The target was a DUF192 domain-containing protein from Betaproteobacteria.

Target sequence: MTSKANTIIHDSTGQALVTKLRHADSYFTRLRGLIGSPPLALQEGILISPCKQVHTHFMKYSIDVVFLDKHLTVINKIEAMPPWRVSSYVAVARYVLELPAYTAQDLEPADQLRLETR

Starting antibody Fv: VH: QVQLQQSGAEVKKPGESLKISCKGSGYTFDYFLIGWVRQMPGKGLEWMGIILVSNSDTRYSPSFQGQVTISADKSISTAYMQWSSLKASDTAMYYCARVGFKRGTGGYYEMTFGFDIWGQGTMVTVSS VL: DIQMTQSPSTLSASVGDRVTITCRASQSIGDSLAWYQQKPGKAPKLLIYQASSLQSGVPSRFSGSESGTEFTLTISSLQPDDFATYYCQQTDPTGSTFGQGTKLEIK

Folding the sequences together gives this model.
């Protein structure tokens, strides 16, 4: 368990939101994010930490953006954020989860997520 | 107020290196896209390239790819243009400019893509 | 690479005239076009973005329109302050191009 979790579970439904999770938690991985990557496939996601604001500059597809507090509680979301955008600054956020567009449809503010390792 | 302040005029000889700067002030510079534009004496505007200051992601015009280096140092809100070996044909005014944006309807800011804020320009003269 | 063909190269007009400047893209660019004014010794100033949106602080006598790949900057009633060179720009941030410019001479 020295490796990072690869799965995100939506507590209220018990369903896996992500099973191929990437972590962007170093200076260089936070800078790179999804830039230059192919579109996220279903079951893929990237968790950026620490993070309170994101951009989609140079991207070629839309993504869902979920802001999470330090407890992985959903603060808010942006569905299908287009390329060439900058999110609002979310002061209480500790994480941002980036997902394929429309993957976060069932997430609501105050929903609880949890990380698991498989 | 948002401003772009460029470094001063340069007089150089062919073969010399040069690095000119463009410093942003007034607001958060991190997510700004900064473009560089050349204007040779008596000529029109030429788009050279663009950089996202926060991560240094860069794109060049094909005409300038490999001819110059665009870089940034986000810790001091500054973008740069650099030549390793100047030519007389590099004599020109060089502008930096910010890509404009506006508040969008989806809880985010949208790029409008016009250059809405310009630096004052840096005149570079290269003569033997 | 997208070419922007701007016409005319030079335009002479009188105060009060309606003036049009045209820019044609070599392929479809949607509304990704900006117009700039540049006076001698000064940096360019943005007039119009997204083909037809007026930049804040720009007089309402300036307007932009598009039809297919042809874009037009119009000055509805020319003023002495409008003496300048005008440029269009296709604004794709990954590979942008300017038109050659139109020098507007007032007399």
């Amino acid at each position: 368990m020295t490796s990072k979790a690869n799965t995100i579970i939506h507590d209220s439904t018990g369903q896996a939101l992500v099973t191929k999770l990437r972590h962007a938690d170093s200076y260089f991985t936070r800078l790179r994010g999804l830039i230059g990557s192919p579109p996220l496939a279903l079951q893929e996601g990237i968790l950026i930490s620490p993070c309170k604001q994101v951009h989609t500059h140079f991207m070629k597809y839309s993504i869902d953006v979920v802001f999470l507090d330090k407890h992985l509680t959903v603060i808010n979301k942006i569905e299908a954020m287009p390329p060439w955008r900058v999110s609002s600054y979310v002061a209480v956020a500790r994480y941002v989860l980036e997902l394929p567009a429309y993957t976060a449809q069932d997430l609501e503010p105050a929903d609880q997520l949890r990380l698991e390792t498989r | 107020q948002v401003q772009l302040q460029q470094s001063g005029a340069e007089v150089k000889k062919p073969g010399e290196s040069l690095k000119i700067s463009c410093k942003g002030s007034g607001y958060t510079f991190d997510y700004f896209l900064i473009g560089w534009v050349r204007q040779m004496p008596g000529k029109g505007l030429e788009w050279m390239g663009i950089i996202l200051v926060s991560n240094s992601d860069t794109r060049y015009s094909p005409s300038f790819q490999g001819q110059v280096t665009i870089s940034a140092d986000k810790s001091i809100s500054t973008a740069y243009m650099q030549w390793s070996s100047l030519k007389a044909s590099d004599t020109a005014m060089y502008y930096c400019a910010r890509v404009g944006f506006k508040r969008g309807t989806g809880g985010y800011y949208e790029m409008t893509f016009g250059f809405d804020i310009w630096g004052q320009g840096t005149m570079v003269t290269v003569s033997s | 690479d997208i070419q922007m063909t701007q016409s005319p190269s030079t335009l002479s007009a009188s105060v009060g005239d309606r003036v049009t400047i045209t820019c044609r893209a070599s392929q479809s660019i949607g509304d990704s076009l900006a117009w700039y004014q540049q006076k001698p010794g000064k940096a360019p100033k943005l007039l119009i973005y997204q083909a037809s949106s007026l930049q804040s602080g720009v007089p309402s006598r300036f307007s932009g329109s598009e039809s297919g790949t042809e874009f037009t900057l119009t000055i509805s009633s020319l003023q002495p302050d409008d003496f300048a060179t005008y440029y269009c720009q296709q604004t794709d941030p990954t590979g942008s191009t300017f038109g050659q410019g139109t020098k507007l001479e007032i007399k």

All structures and effects on binding were computed, not measured.

Where heavy methionine 111 to proline and phenylalanine 113 to glycine were introduced (numbering sequentially along each chain), predicted affinity fell steeply. Met111 had contacted target His57 and Trp84 and hydrogen-bonded to the Trp84 backbone, while Phe113 also lay against Trp84. The variant could not be placed reliably on the target. Proline lacks an amide hydrogen and glycine a side chain, so both bonding and packing may have suffered.

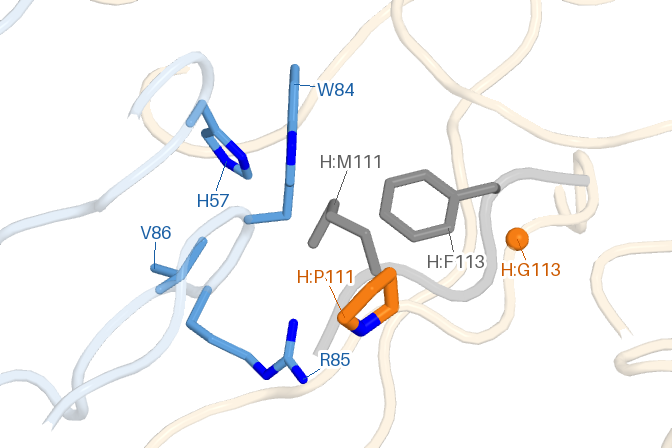
Heavy methionine 111 to proline and phenylalanine 113 to glycine (old side chains gray, new orange), with target His57, Trp84, Arg85 and Val86 (blue). Only one of the repeated predictions is pictured each time, with dashes for its possible hydrogen bonds; some don't hold up in repeat predictions, and the text doesn't count them.

Heavy tyrosine 109 to isoleucine was predicted to leave the antibody binding about as tightly, and was not kept. Both residues formed a backbone hydrogen bond with target Val86, an interaction that needs no aromatic ring. The loss of one bond between heavy Gly107 and target Ser88 appeared tolerable.

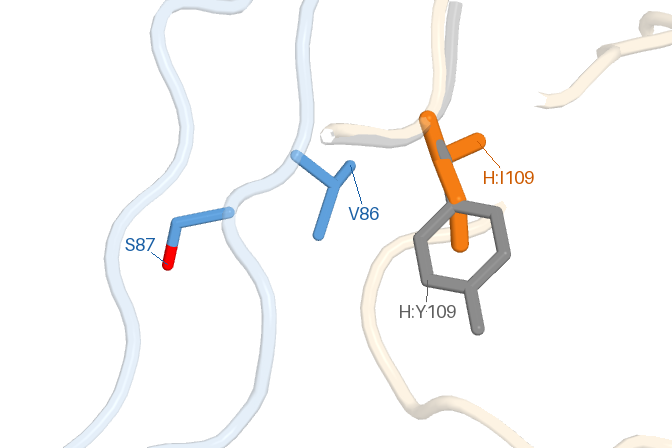
Heavy tyrosine 109 to isoleucine, with target Val86 and Ser87.

In the variant with heavy leucine 33 to isoleucine and leucine 52 to arginine, predicted recognition was far poorer. Both leucines had rested against target His57 and Phe58, with Leu33 also reaching target Trp84 and Leu52 target His55. No dependable binding geometry emerged. Altered branching or a bulky positive charge may have fitted this aromatic patch badly.

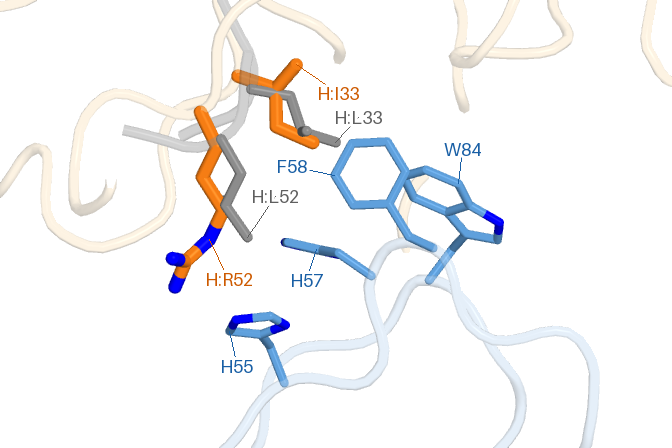
Heavy leucine 33 to isoleucine and leucine 52 to arginine, with target His55, His57, Phe58 and Trp84.

With heavy serine 56 to glycine and aspartate 57 to lysine, the antibody ranked above the starting design in predicted binding and became the working design. Position 56 made no lasting target contact either way. Asp57 had touched target Phe58, whereas Lys57 also reached target Ile35, plausibly through its longer aliphatic chain. Neither mutation was tested alone.

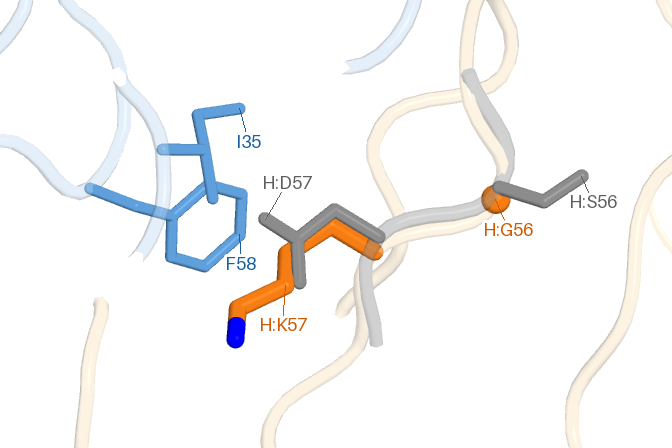
Heavy serine 56 to glycine and aspartate 57 to lysine, with target Ile35 and Phe58.

Where heavy glycine 104 to threonine was added, predicted affinity climbed, and the mutation was carried forward. Neither residue consistently touched the target, so contacts did not explain the gain. Threonine may have restricted the flexibility of the CDR-H3 loop.

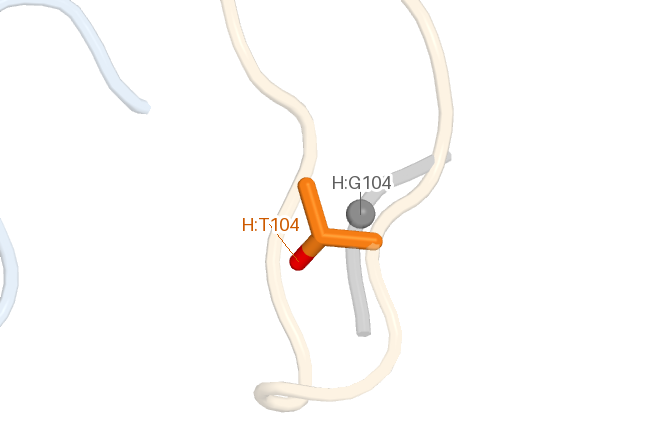
Heavy glycine 104 to threonine, with no target residue near enough to draw.

Heavy glycine 107 to valine and tyrosine 108 to phenylalanine left the modelled antibody binding far less tightly than the working design. Val107 kept the backbone bonds to target Ser88 and added contact with target Ile78. Phe108 retained target Ile78, Pro82 and Arg85 but lost Met81. Backbone strain from valine or the lost methionine contact may have outweighed a new salt bridge between heavy Glu110 and target Arg85.

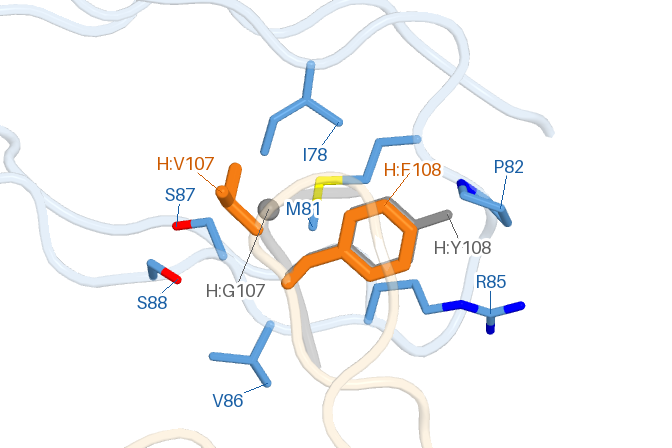
Heavy glycine 107 to valine and tyrosine 108 to phenylalanine, with target Ile78, Met81, Pro82, Arg85 and Ser88.

In the variant with heavy tyrosine 31 to phenylalanine and glycine 106 to aspartate, computed recognition was much poorer. Phe31 kept contact with target Gln53 and Val86 and gained His55, but lost the backbone hydrogen bond to target His57. Gly106 had grazed target Ile78, whereas Asp106 made no persistent contact. The missing bond, or a charged and less flexible loop, could have been responsible.

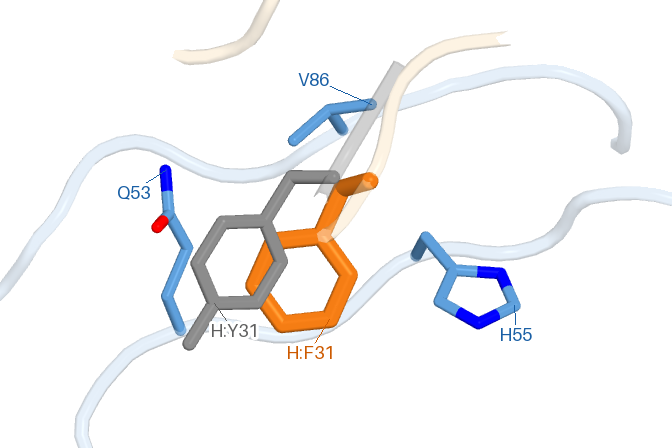
Heavy tyrosine 31 to phenylalanine, with target Gln53, His55 and Val86.

With heavy glutamate 110 to valine, the antibody ranked below the working design in predicted binding. Both side chains lay against target Arg85, suggesting that glutamate's complementary negative charge contributed something packing alone could not.

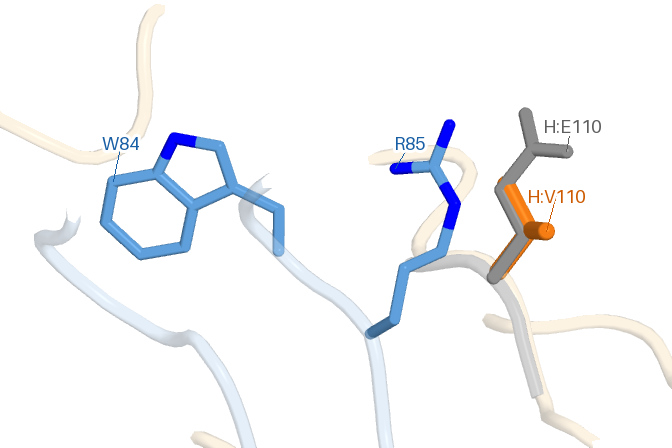
Heavy glutamate 110 to valine, with target Trp84 and Arg85.

Where heavy tyrosine 108 to leucine and light serine 32 to lysine were combined, predicted affinity rose, and both entered the working design. Leu108 kept the hydrophobic contacts with target Ile78 and Met81, exchanging target Pro82 and Arg85 for Ser87. Light position 32 had no stable target contact before or after. Heavy Phe29 replaced heavy Phe32 against target Val86, and heavy Tyr31 gained a hydrogen bond to target Gln53. Heavy Leu52 lost target His55, and heavy Gly107 one bond to target Ser88. These mixed changes offered no clear explanation.

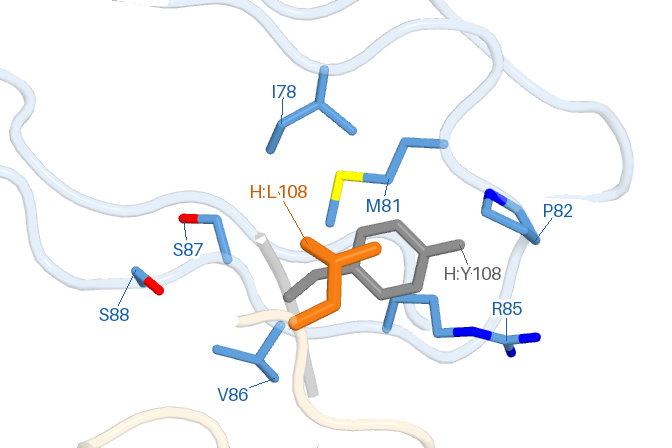
Heavy tyrosine 108 to leucine, with target Ile78, Met81, Pro82, Arg85 and Ser87.

Heavy glycine 107 to aspartate and phenylalanine 113 to tryptophan were predicted to leave the antibody binding less tightly. Asp107 restored the second backbone bond to target Ser88, and Trp113 still met target Trp84. However, heavy Met111 lost its backbone bond to Trp84, and light Thr94 its contact there, perhaps because the larger ring crowded the site.

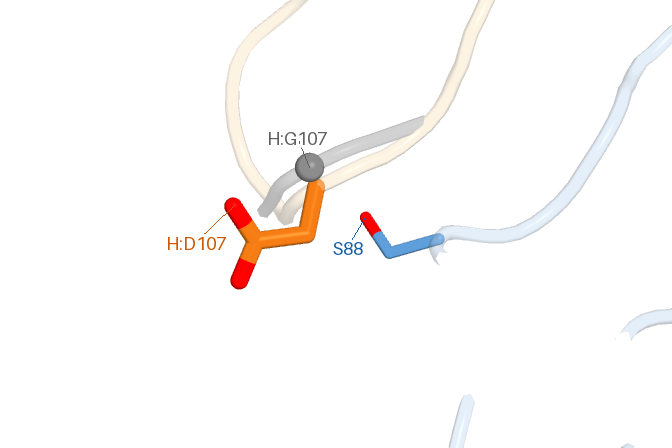
Heavy glycine 107 to aspartate, with target Ser88.

In the variant with heavy tyrosine 31 to phenylalanine and light aspartate 92 to threonine, predicted recognition was essentially intact, and the working design stood. Lacking a hydroxyl, Phe31 lost the hydrogen bond to the target Gln53 backbone but kept its other contacts. Neither residue at light 92 steadily engaged the target. Heavy Phe29 and light Thr94 lost contact with target Val86 and Trp84, respectively, at no evident cost.

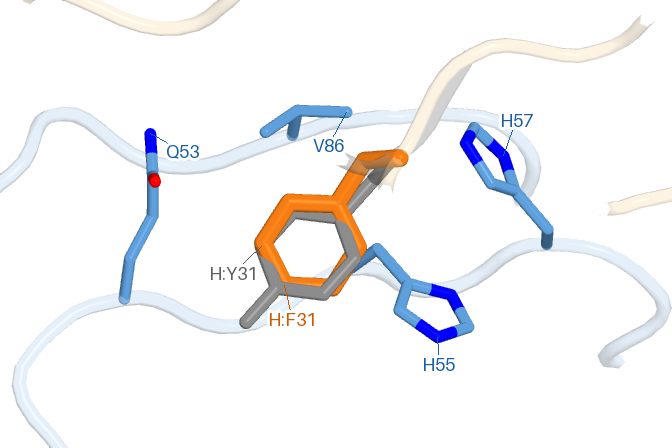
Heavy tyrosine 31 to phenylalanine, with target Gln53, His55, His57 and Val86.

With heavy tyrosine 31 to phenylalanine alone, the antibody ranked alongside the working design in predicted binding and was not adopted. The ring kept its packing and added target Val54, while the bond to target Gln53 again seemed dispensable. This pointed to heavy Asp106 as the likelier cause of the earlier large loss, although the background differed.

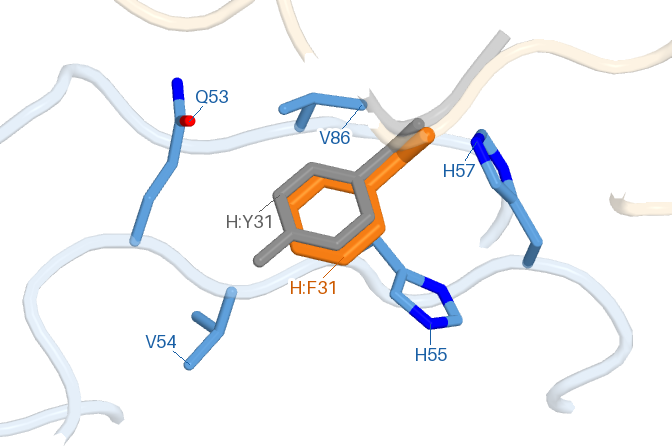
Heavy tyrosine 31 to phenylalanine, with target Gln53, Val54, His55, His57 and Val86.

Where heavy tyrosine 109 to isoleucine and phenylalanine 113 to tyrosine were made together, predicted affinity dropped sharply. The two positions kept their contacts with target Val86 and Trp84, respectively, and small shifts elsewhere did not explain the drop. Because Ile109 had been tolerated in the starting design, suspicion fell on Tyr113, whose hydroxyl may have been costly to bury.

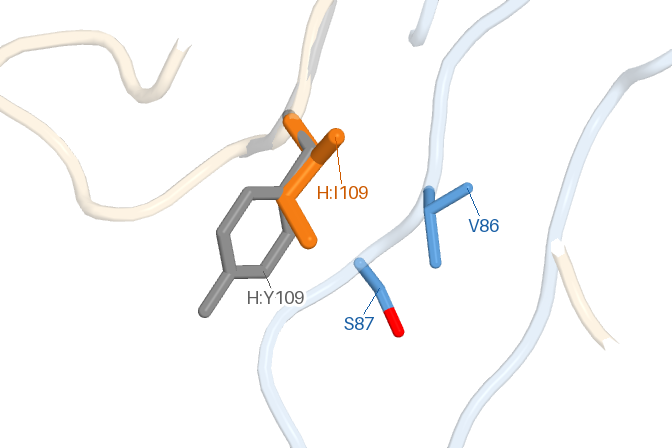
Heavy tyrosine 109 to isoleucine, with target Val86 and Ser87.

The reversion of heavy leucine 108 to tyrosine left the modelled antibody binding about as tightly, and leucine stayed. Tyr108 regained target Pro82 and Arg85 in place of Ser87, and both residues covered target Ile78 and Met81. Their equivalence suggested that light Lys32 had supplied the earlier gain despite lacking a steady contact.

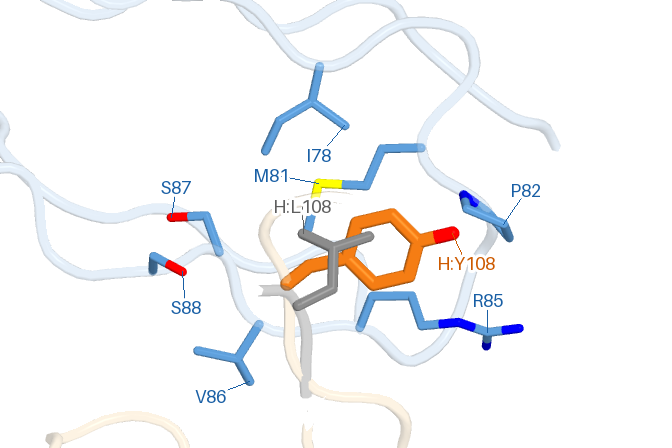
Heavy leucine 108 to tyrosine, with target Ile78, Met81, Pro82, Arg85 and Ser87.

In the variant with heavy methionine 111 to isoleucine and phenylalanine 113 to tyrosine, predicted recognition was far poorer. The shorter Ile111 kept its backbone bond and packing with target Trp84 but no longer reached target His57, and Tyr113 only brushed Trp84. Either loss could have mattered, although both variants containing Tyr113 fared badly.

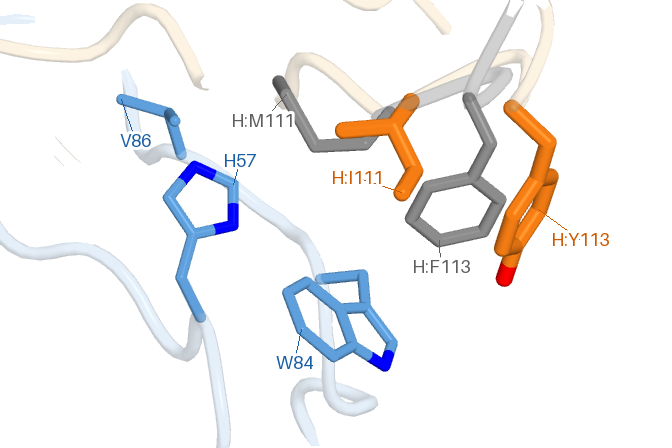
Heavy methionine 111 to isoleucine and phenylalanine 113 to tyrosine, with target His57, Trp84 and Val86.

The best design carried heavy serine 56 to glycine, aspartate 57 to lysine, glycine 104 to threonine and tyrosine 108 to leucine, plus light serine 32 to lysine. Its interface was modelled with confidence, and its predicted binding far exceeded that of the starting antibody.

Final sequence: VH: QVQLQQSGAEVKKPGESLKISCKGSGYTFDYFLIGWVRQMPGKGLEWMGIILVSNGKTRYSPSFQGQVTISADKSISTAYMQWSSLKASDTAMYYCARVGFKRTTGGLYEMTFGFDIWGQGTMVTVSS VL: DIQMTQSPSTLSASVGDRVTITCRASQSIGDKLAWYQQKPGKAPKLLIYQASSLQSGVPSRFSGSESGTEFTLTISSLQPDDFATYYCQQTDPTGSTFGQGTKLEIK

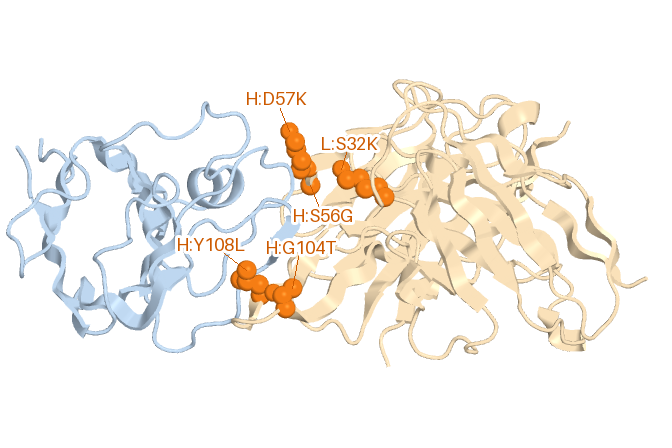
The final complex, with the target pale blue, the antibody pale orange and mutated side chains as orange spheres.

Overall, the predictions favored nonpolar packing around target His57, Phe58 and Trp84, supplied by heavy Leu33, Leu52, Met111 and Phe113 with support from light Pro93 and Thr94. The backbone at heavy 107, 109 and 111 bonded to target Ser88, Val86 and Trp84, respectively. On the heavy chain, the models accepted tyrosine or phenylalanine at 31 and leucine or tyrosine at 108, and preferred Glu110 beside target Arg85. They also favored heavy Gly56 with Lys57 and, outside the direct contacts, heavy Thr104 and probably light Lys32. They argued against heavy Val110 and, less directly, heavy Asp106 and Tyr113. Replacing heavy Leu33, Leu52, Gly107, Met111 or Phe113 always accompanied weaker predicted binding, but those mutations came in pairs, so their individual costs remained uncertain.